Client: The target is a SnoaL-like domain-containing protein from Pseudomonadota.

Target sequence: MTTDDNAHAELHALLENWVSAVRALDVPGITAHYSRDILAFDAVKQLQFKGVDAYARHWSECLQMCTQHTFDMHQLSFESSGDIAFGHYLAYCGGTDQDGVQNASWVRVTVGLRREQGQWKIAHEHYSIPFDPLTGQLLFDARP

Starting nanobody: EVQLVESGGGLVQAGGSLRLSCVASGIEGSLNLMAWYRQPPGNERDWVATILGSVIKYADSVKGRFTVSRDNAKNTLYLQMNSLEPEDTATYYCWDSSNDIWGQGTLVTVSS

In silico complex, binder last:
Amino acid sequence: MTTDDNAHAELHALLENWVSAVRALDVPGITAHYSRDILAFDAVKQLQFKGVDAYARHWSECLQMCTQHTFDMHQLSFESSGDIAFGHYLAYCGGTDQDGVQNASWVRVTVGLRREQGQWKIAHEHYSIPFDPLTGQLLFDARP
Amino acid sequence: EVQLVESGGGLVQAGGSLRLSCVASGIEGSLNLMAWYRQPPGNERDWVATILGSVIKYADSVKGRFTVSRDNAKNTLYLQMNSLEPEDTATYYCWDSSNDIWGQGTLVTVSS
Repeated sequence: MTTDDNAHAELHALLENWVSAVRALDVPGITAHYSRDILAFDAVKQLQFKGVDAYARHWSECLQMCTQHTFDMHQLSFESSGDIAFGHYLAYCGGTDQDGVQNASWVRVTVGLRREQGQWKIAHEHYSIPFDPLTGQLLFDARP
Repeated sequence: EVQLVESGGGLVQAGGSLRLSCVASGIEGSLNLMAWYRQPPGNERDWVATILGSVIKYADSVKGRFTVSRDNAKNTLYLQMNSLEPEDTATYYCWDSSNDIWGQGTLVTVSS
């Protein structure tokens, strides 16, 4: 058992707690896992979100667009060295609209993490959806 | 000037009930996504429940015992707490997403 094994356990626990906050629509709980200077690339709206306050507002706006939030991680993997880590996974995420229709799709996620004052924090998130270069359309039907 | 003020806390015996209120004033925008949190003595703040429109989510530890409701005409969020247990002892806070503000808290003490 190495120091890296302990880091992997902590990183998995962090993301599980983060996903629980997402499913609870608990924005303070979501952002508690972020570095104050997080740089986030979401798949929608703005090119980038700089800092936890701007990203918290973006989370609040996005969650208000649906009545229930689905977020299921698949193929989660981490690599770490010292106080730096990165991970990636596929997420099945979305919500239920006003008519009760569930809208969900697969997105790709990369996370960069940094240990700050003894605690792991998410310093970077990158969400993306592939697109068809011939049509310019997002490939919402893409599957693992 | 946006403010959230919690009230309704107090001392109650185990098995009892309390109803907390969170009154919002000076609101800019709509009160849509709001939540209740609690901070037990000497511990970190814990999530209790979230309301977003008609959707309500509860922490497992309070499901079936606590109920969130709101009165939009009074800009008030409620937390009805039934079957209270000593581990429910905490300062309870409400939070509003649109203004990113917290109330000052109201203390609930559940005696055995």

Consultant: Every structure and binding outcome here is predicted from a modelled interface, not measured.

Client: Numbering each chain sequentially, the first round is Leu52Gly in the binder's CDR2, where the leucine rests against target Leu25 and Gln64. Does that leave binding unchanged?

Consultant: No, predicted binding drops sharply, and the model cannot place the binder reliably. Glycine has no side chain, so it probably leaves a gap where leucine covered nonpolar surface. The starting design remains the reference.

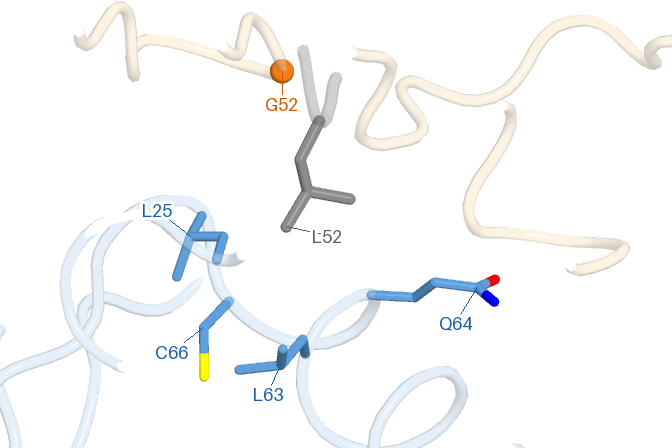
Leu52Gly near target Leu25, Leu63 and Gln64, with the old side chain gray, the new one orange and target residues blue. Only one of the repeated predictions is pictured each time, with dashes for its possible hydrogen bonds; only those that persist from model to model count as bonds in the text.

Client: Next come Asn32Trp in CDR1 and Lys57Arg in CDR2. The asparagine grazes target Gln64, and the lysine lies against target Ala24. Is binding gained or reduced?

Consultant: Reduced, heavily, in the prediction, with no dependable pose. Both replacements are bulkier and may crowd their surroundings, but their effects can't be separated. Neither is kept.

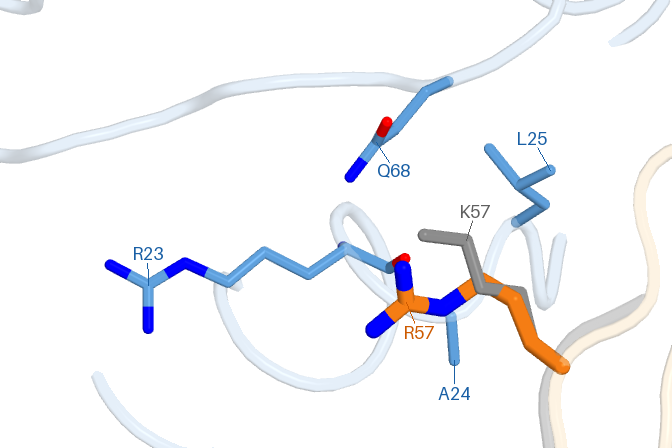
Lys57Arg overlaid on the reference pose, near target Arg23, Ala24 and Leu25.

Client: How is the thermodynamic favourability of binding affected by Lys57Val alone, at that contact with target Ala24?

Consultant: It is predicted to go down a long way, and the binder's placement becomes uncertain. Lysine's long hydrocarbon stem can lie along a surface that short, branched valine may not reach. Lysine stays.

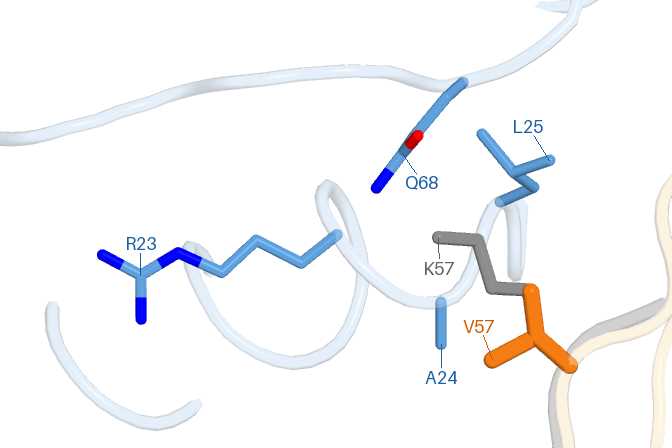
Lys57Val overlaid on the reference pose, near target Arg23, Ala24 and Leu25.

Client: Would Asn32Ser, at the light touch on target Gln64, make the binder better?

Consultant: Probably not; it looks far worse, with no trustworthy pose. So slight a contact doesn't explain the loss. Asparagine may help shape CDR1, and it stays.

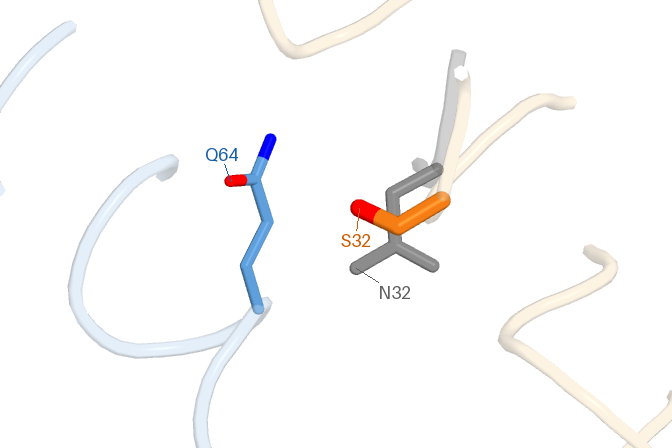
Asn32Ser beside target Gln64.

Client: Val55 in the binder's CDR2 sits against target Thr67. Does Val55Pro leave binding unchanged?

Consultant: No, computed binding falls steeply, and no clear binding arrangement emerges. Proline restricts the backbone and removes its amide hydrogen, which could distort this loop. The swap is dropped.

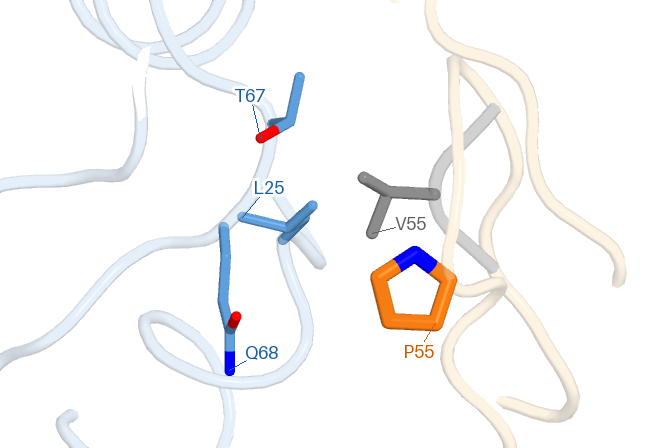
Val55Pro overlaid on the reference pose, near target Leu25, Thr67 and Gln68.

Client: Is binding gained or reduced with Val55Thr, at the same contact with target Thr67?

Consultant: Gained, by the prediction, and this becomes the reference. Threonine only brushes target Leu25 and Thr67, so the contacts don't account for the gain. It keeps valine's branched shape while trading a methyl for a hydroxyl, which may suit a partly exposed position.

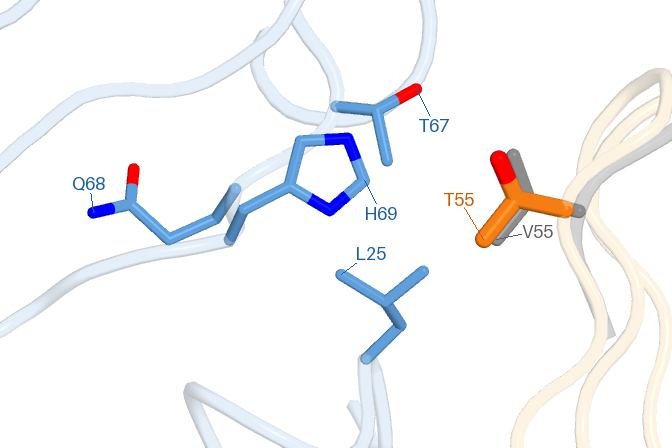
Val55Thr near target Leu25, Thr67, Gln68 and His69.

Client: In the binder's CDR3, Ser97 hydrogen-bonds to target Gln64. How does Ser97Asp affect the favourability of binding?

Consultant: It goes up in the model. Aspartate hydrogen-bonds to both Ser60 and Gln64 on the target helix, although binder Leu33 loosens its contact with Gln64. The added link to Ser60 plausibly helps, and the swap joins the reference.

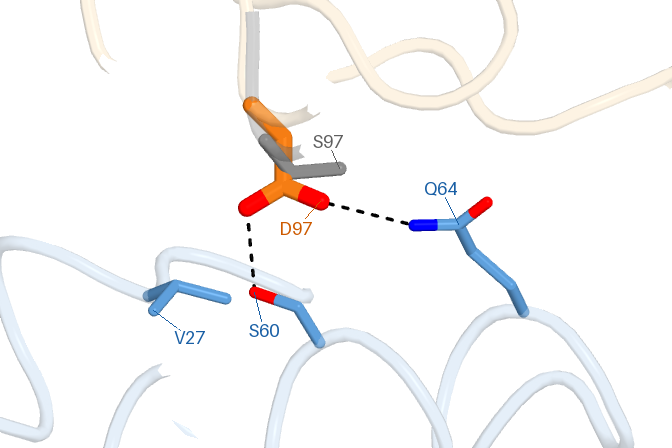
Ser97Asp near target Val27, Ser60 and Gln64.

Client: Would Thr55Tyr with Trp95Tyr make the binder better? The threonine skims target Leu25 and Thr67, while the CDR3 tryptophan presses on target Val27 and Pro28.

Consultant: Probably not; the prediction is much worse and the pose unresolved. Tyrosine may be too large at 55, or cover less nonpolar surface than tryptophan at 95, or both. The reference stands.

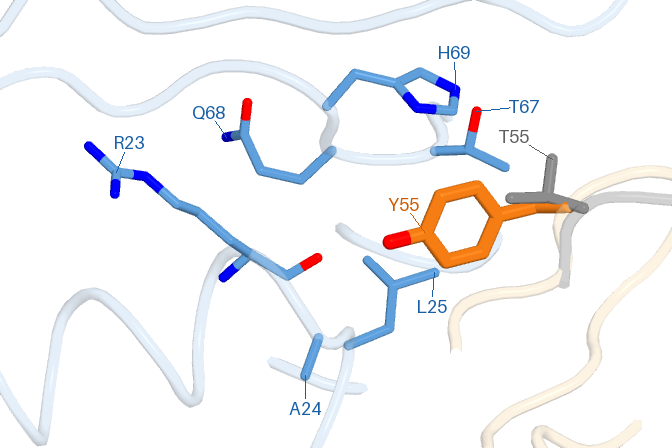
Thr55Tyr overlaid on the reference pose, near target Leu25, Thr67, Gln68 and His69.

Client: Binder Thr50, in CDR2, hydrogen-bonds to the backbone of target Ala24 and touches Leu25. Does Thr50Val leave binding unchanged?

Consultant: No, expected binding goes far down, without a credible pose. Valine is about the same size but has no hydroxyl, so the lost hydrogen bond is the likely cause. Threonine stays.

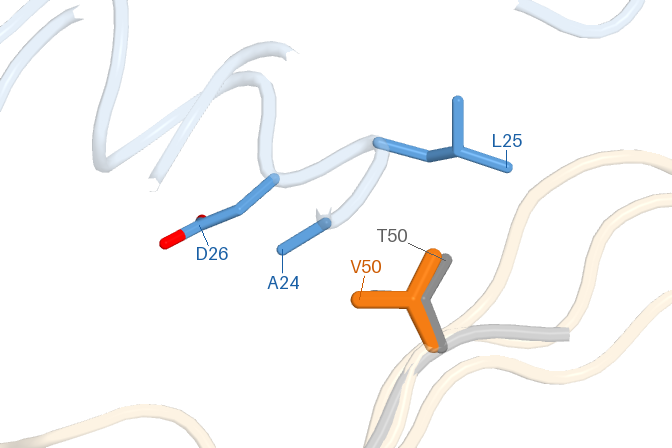
Thr50Val overlaid on the reference pose, near target Ala24, Leu25 and Asp26.

Client: Now Thr50Val, at that Ala24 bond, comes with Leu52Asp, where the leucine contacts target Leu25, Gln64 and Thr67. Is binding gained or reduced?

Consultant: Greatly reduced, as modelled, again with no settled placement. Burying a charge against target Leu25 should be costly, but Thr50Val does severe damage alone, so aspartate's share is unknown. Both are discarded.

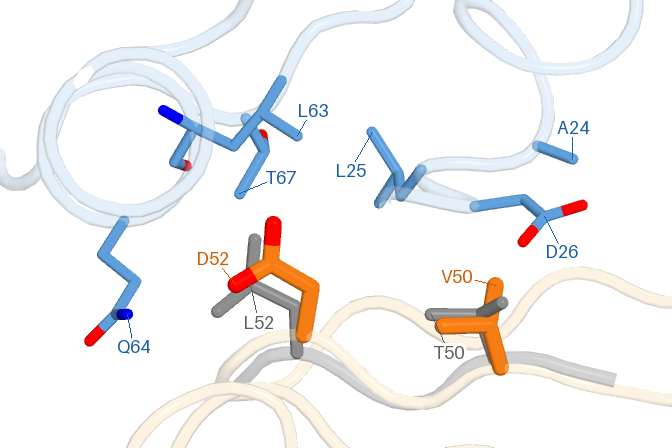
Leu52Asp and Thr50Val overlaid on the reference pose, near target Ala24, Leu25, Gln64 and Thr67.

Client: Binder Leu33, in CDR1, lightly touches target Leu25, Val27 and Gln64, and Asp97 bonds to target Ser60 and Gln64. How do Leu33His and Asp97Trp together affect favourability?

Consultant: The computed favourability plunges, and the pose is unreliable. Tryptophan may not fit so close to the helix, and histidine brings polarity to a partly nonpolar spot. Either could be responsible, and neither is retained.

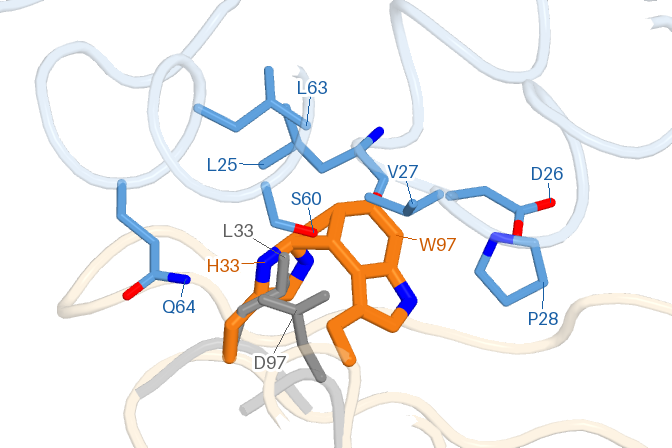
Asp97Trp and Leu33His overlaid on the reference pose, near target Leu25, Val27, Ser60 and Gln64.

Client: Would Trp95Thr, on its own at the contact with target Val27 and Pro28, make the binder better?

Consultant: Probably not; it looks far worse, and the model finds no convincing fit. A small polar side chain presumably can't replace the broad ring covering those nonpolar residues. Tryptophan stays.

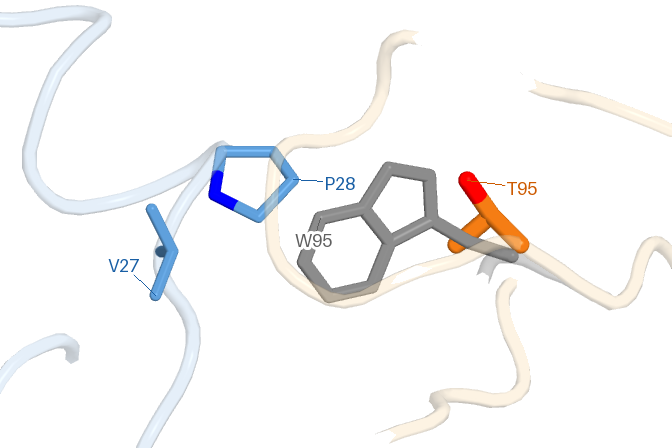
Trp95Thr overlaid on the reference pose, near target Val27 and Pro28.

Client: Neither Ser54 in the binder's CDR2 nor Asp100 in its CDR3 has a consistent target contact. Do Ser54Asp and Asp100Leu leave binding unchanged?

Consultant: No, predicted binding goes up, and both enter the reference. Asp54 still makes no lasting contact, while Leu100 settles against target Arg57, perhaps along its hydrocarbon stem. Binder Leu33 regains target Gln64, and binder Lys57 contacts target Arg23 and hydrogen-bonds to its backbone, though Trp95 slips off Val27. Leucine is the more visible contributor, but the pair doesn't isolate it.

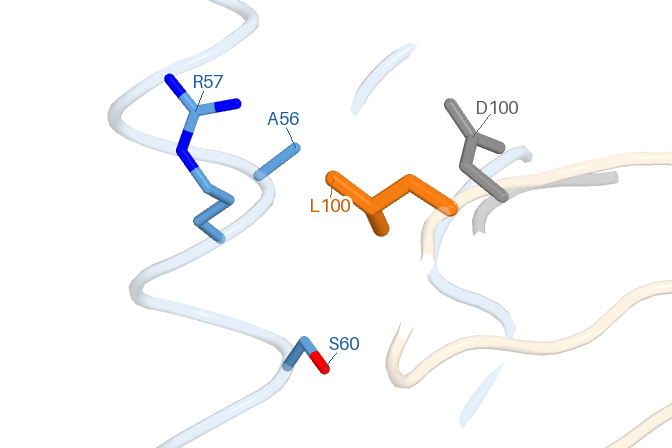
Asp100Leu near target Ala56, Arg57 and Ser60.

Client: Binder Leu33 now leans on target Leu63 and Gln64, while Asn99 in CDR3 has no regular partner. Is binding gained or reduced with Leu33Tyr and Asn99Asp?

Consultant: Gained, the model says, and both carry forward. Tyr33 hydrogen-bonds to the backbone of target Leu25 and lies against Val27, Ser60, Leu63 and Gln64, bridging loop and helix. Asp99 forms a salt bridge with target Arg57. Binder Leu52, Trp95 and Leu100 pick up target Leu63, Val27 and Ala56 respectively, while Lys57 loses Arg23 and Asp97 loses a contact with Val27. The ring's fit and the charge pairing could each contribute.

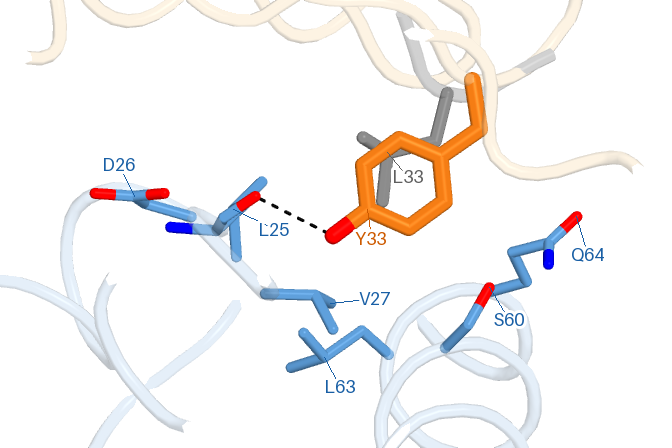
Leu33Tyr near target Leu25, Val27, Ser60, Leu63 and Gln64.

Client: How is favourability affected by Asp97Gly, given the aspartate's hydrogen bonds to target Ser60 and Gln64?

Consultant: It is predicted to go up, giving a new reference. Gly97 bonds to target Ser60 through its backbone, and neighbouring binder Ser98 takes over the bond to Gln64. Binder Lys57 touches target Arg23 again, while Thr50 loses Leu25. Both gains at 97 involve a bond to Ser60, and glycine may let the loop make it without burying a charge.

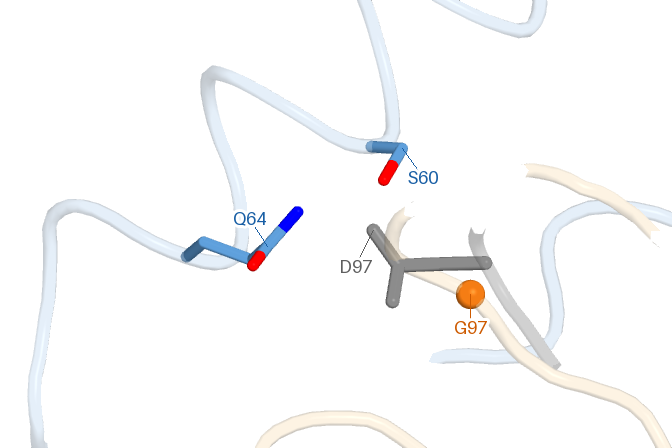
Asp97Gly near target Ser60 and Gln64.

Client: Would Leu52Pro with Leu100Tyr make the binder better? Leu52 contacts target Leu25, Leu63 and Gln64, and Leu100 contacts target Ala56 and Arg57.

Consultant: Probably not; it looks much worse, though a pose is still predicted. Pro52 touches target Leu25 and Thr67 but leaves the helix, and Tyr100 trades Arg57 for Val27. Binder Thr55 loses a hydrogen bond that it makes to target Thr67's backbone in the reference, and Lys57 loses Arg23. New contacts from Tyr33 to Leu63 and Thr50 to Leu25 evidently don't compensate. CDR2 may be displaced, but neither swap can be singled out, and both are dropped.

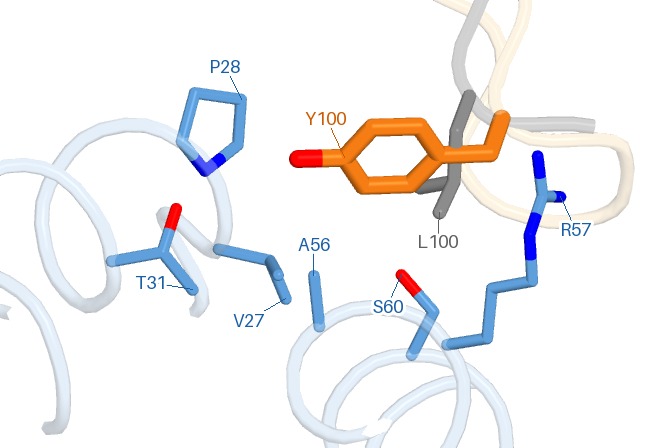
Leu100Tyr near target Val27, Pro28, Ala56 and Arg57.

Client: Binder Thr50 and Thr55 hydrogen-bond to the backbones of target Ala24 and Thr67 respectively. Do Thr50Val and Thr55Tyr together leave binding unchanged?

Consultant: No, modelled binding goes down sharply. Both bonds disappear: Val50 merely grazes target Ala24 and Leu25, and Tyr55 rests on Leu25. Binder Leu52 also loses target Leu63, and Lys57 loses Arg23 and Leu25. The threonines seem to anchor CDR2, though the earlier result with Thr50Val means tyrosine's role is uncertain. The reference holds.

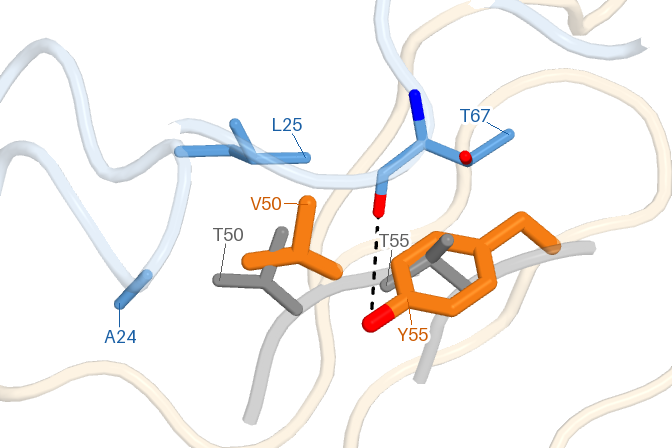
Thr55Tyr and Thr50Val near target Ala24, Leu25 and Thr67.

Client: Is binding gained or reduced with Tyr33Lys and Gly97Pro? The tyrosine bonds to target Leu25's backbone and contacts Val27, Ser60 and Gln64, while the glycine's backbone bonds to Ser60.

Consultant: Reduced, by a large predicted margin, with no reliable pose. Lysine replaces a well-fitted ring with a flexible, charged chain, and proline may forbid the loop shape that glycine allows. Either might be enough, and neither is kept.

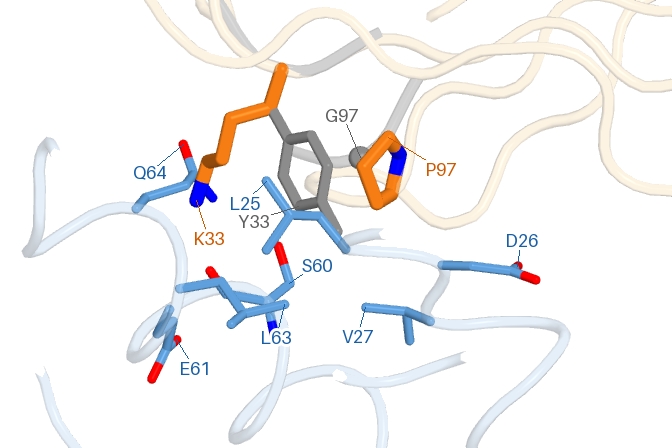
Tyr33Lys and Gly97Pro overlaid on the reference pose, near target Leu25, Val27, Ser60 and Gln64.

Client: Which design is best overall?

Consultant: The reference established by Asp97Gly. Relative to the start, it carries Leu33Tyr, Ser54Asp, Val55Thr, Ser97Gly, Asn99Asp and Asp100Leu. It is predicted to bind far better, with a confidently modelled interface.

Final sequence: EVQLVESGGGLVQAGGSLRLSCVASGIEGSLNYMAWYRQPPGNERDWVATILGDTIKYADSVKGRFTVSRDNAKNTLYLQMNSLEPEDTATYYCWDGSDLIWGQGTLVTVSS

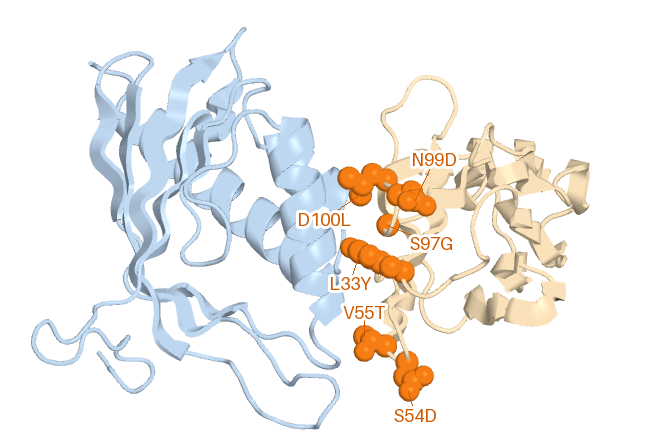
The whole final complex, with the target pale blue, the binder pale orange and side chains that differ from the start as orange spheres.

Client: What does this target want from a binder?

Consultant: Along the target's stretch from Arg23 to Pro28, the predictions favour nonpolar cover combined with well-placed hydrogen bonds. Binder Trp95 supplies a broad ring over Val27 and Pro28, Thr50 a hydroxyl for Ala24's backbone, and Lys57 a long side chain across Arg23 to Leu25. The framework's Tyr37 bonds to target Asp26, with Trp47 and Trp102 adding cover, though those positions were never varied.

Between that stretch and the target helix bearing Ser60, Leu63 and Gln64, the predictions favour leucine at binder position 52 and, from a paired swap, tyrosine at 33. Nearby they favour glycine at 97, letting the backbone reach Ser60 while Ser98 bonds to Gln64, and small, polar threonine at 55 for target Thr67's backbone. Leu100 against target Ala56 and Arg57 also arrived in a pair, as did Asp54 and Asp99, neither of which is among the final design's steady contacts.

The clearest things to avoid, as predicted, are losing the binder's hydroxyl at 50, shrinking 52, 57 or 95, putting proline at 55, and trading Asn32 for serine despite its faint contact. Proline at 52 or 97, charge at 33 or 52, and bulky rings at 55, 97 or 100 look doubtful too, but appeared only alongside other swaps.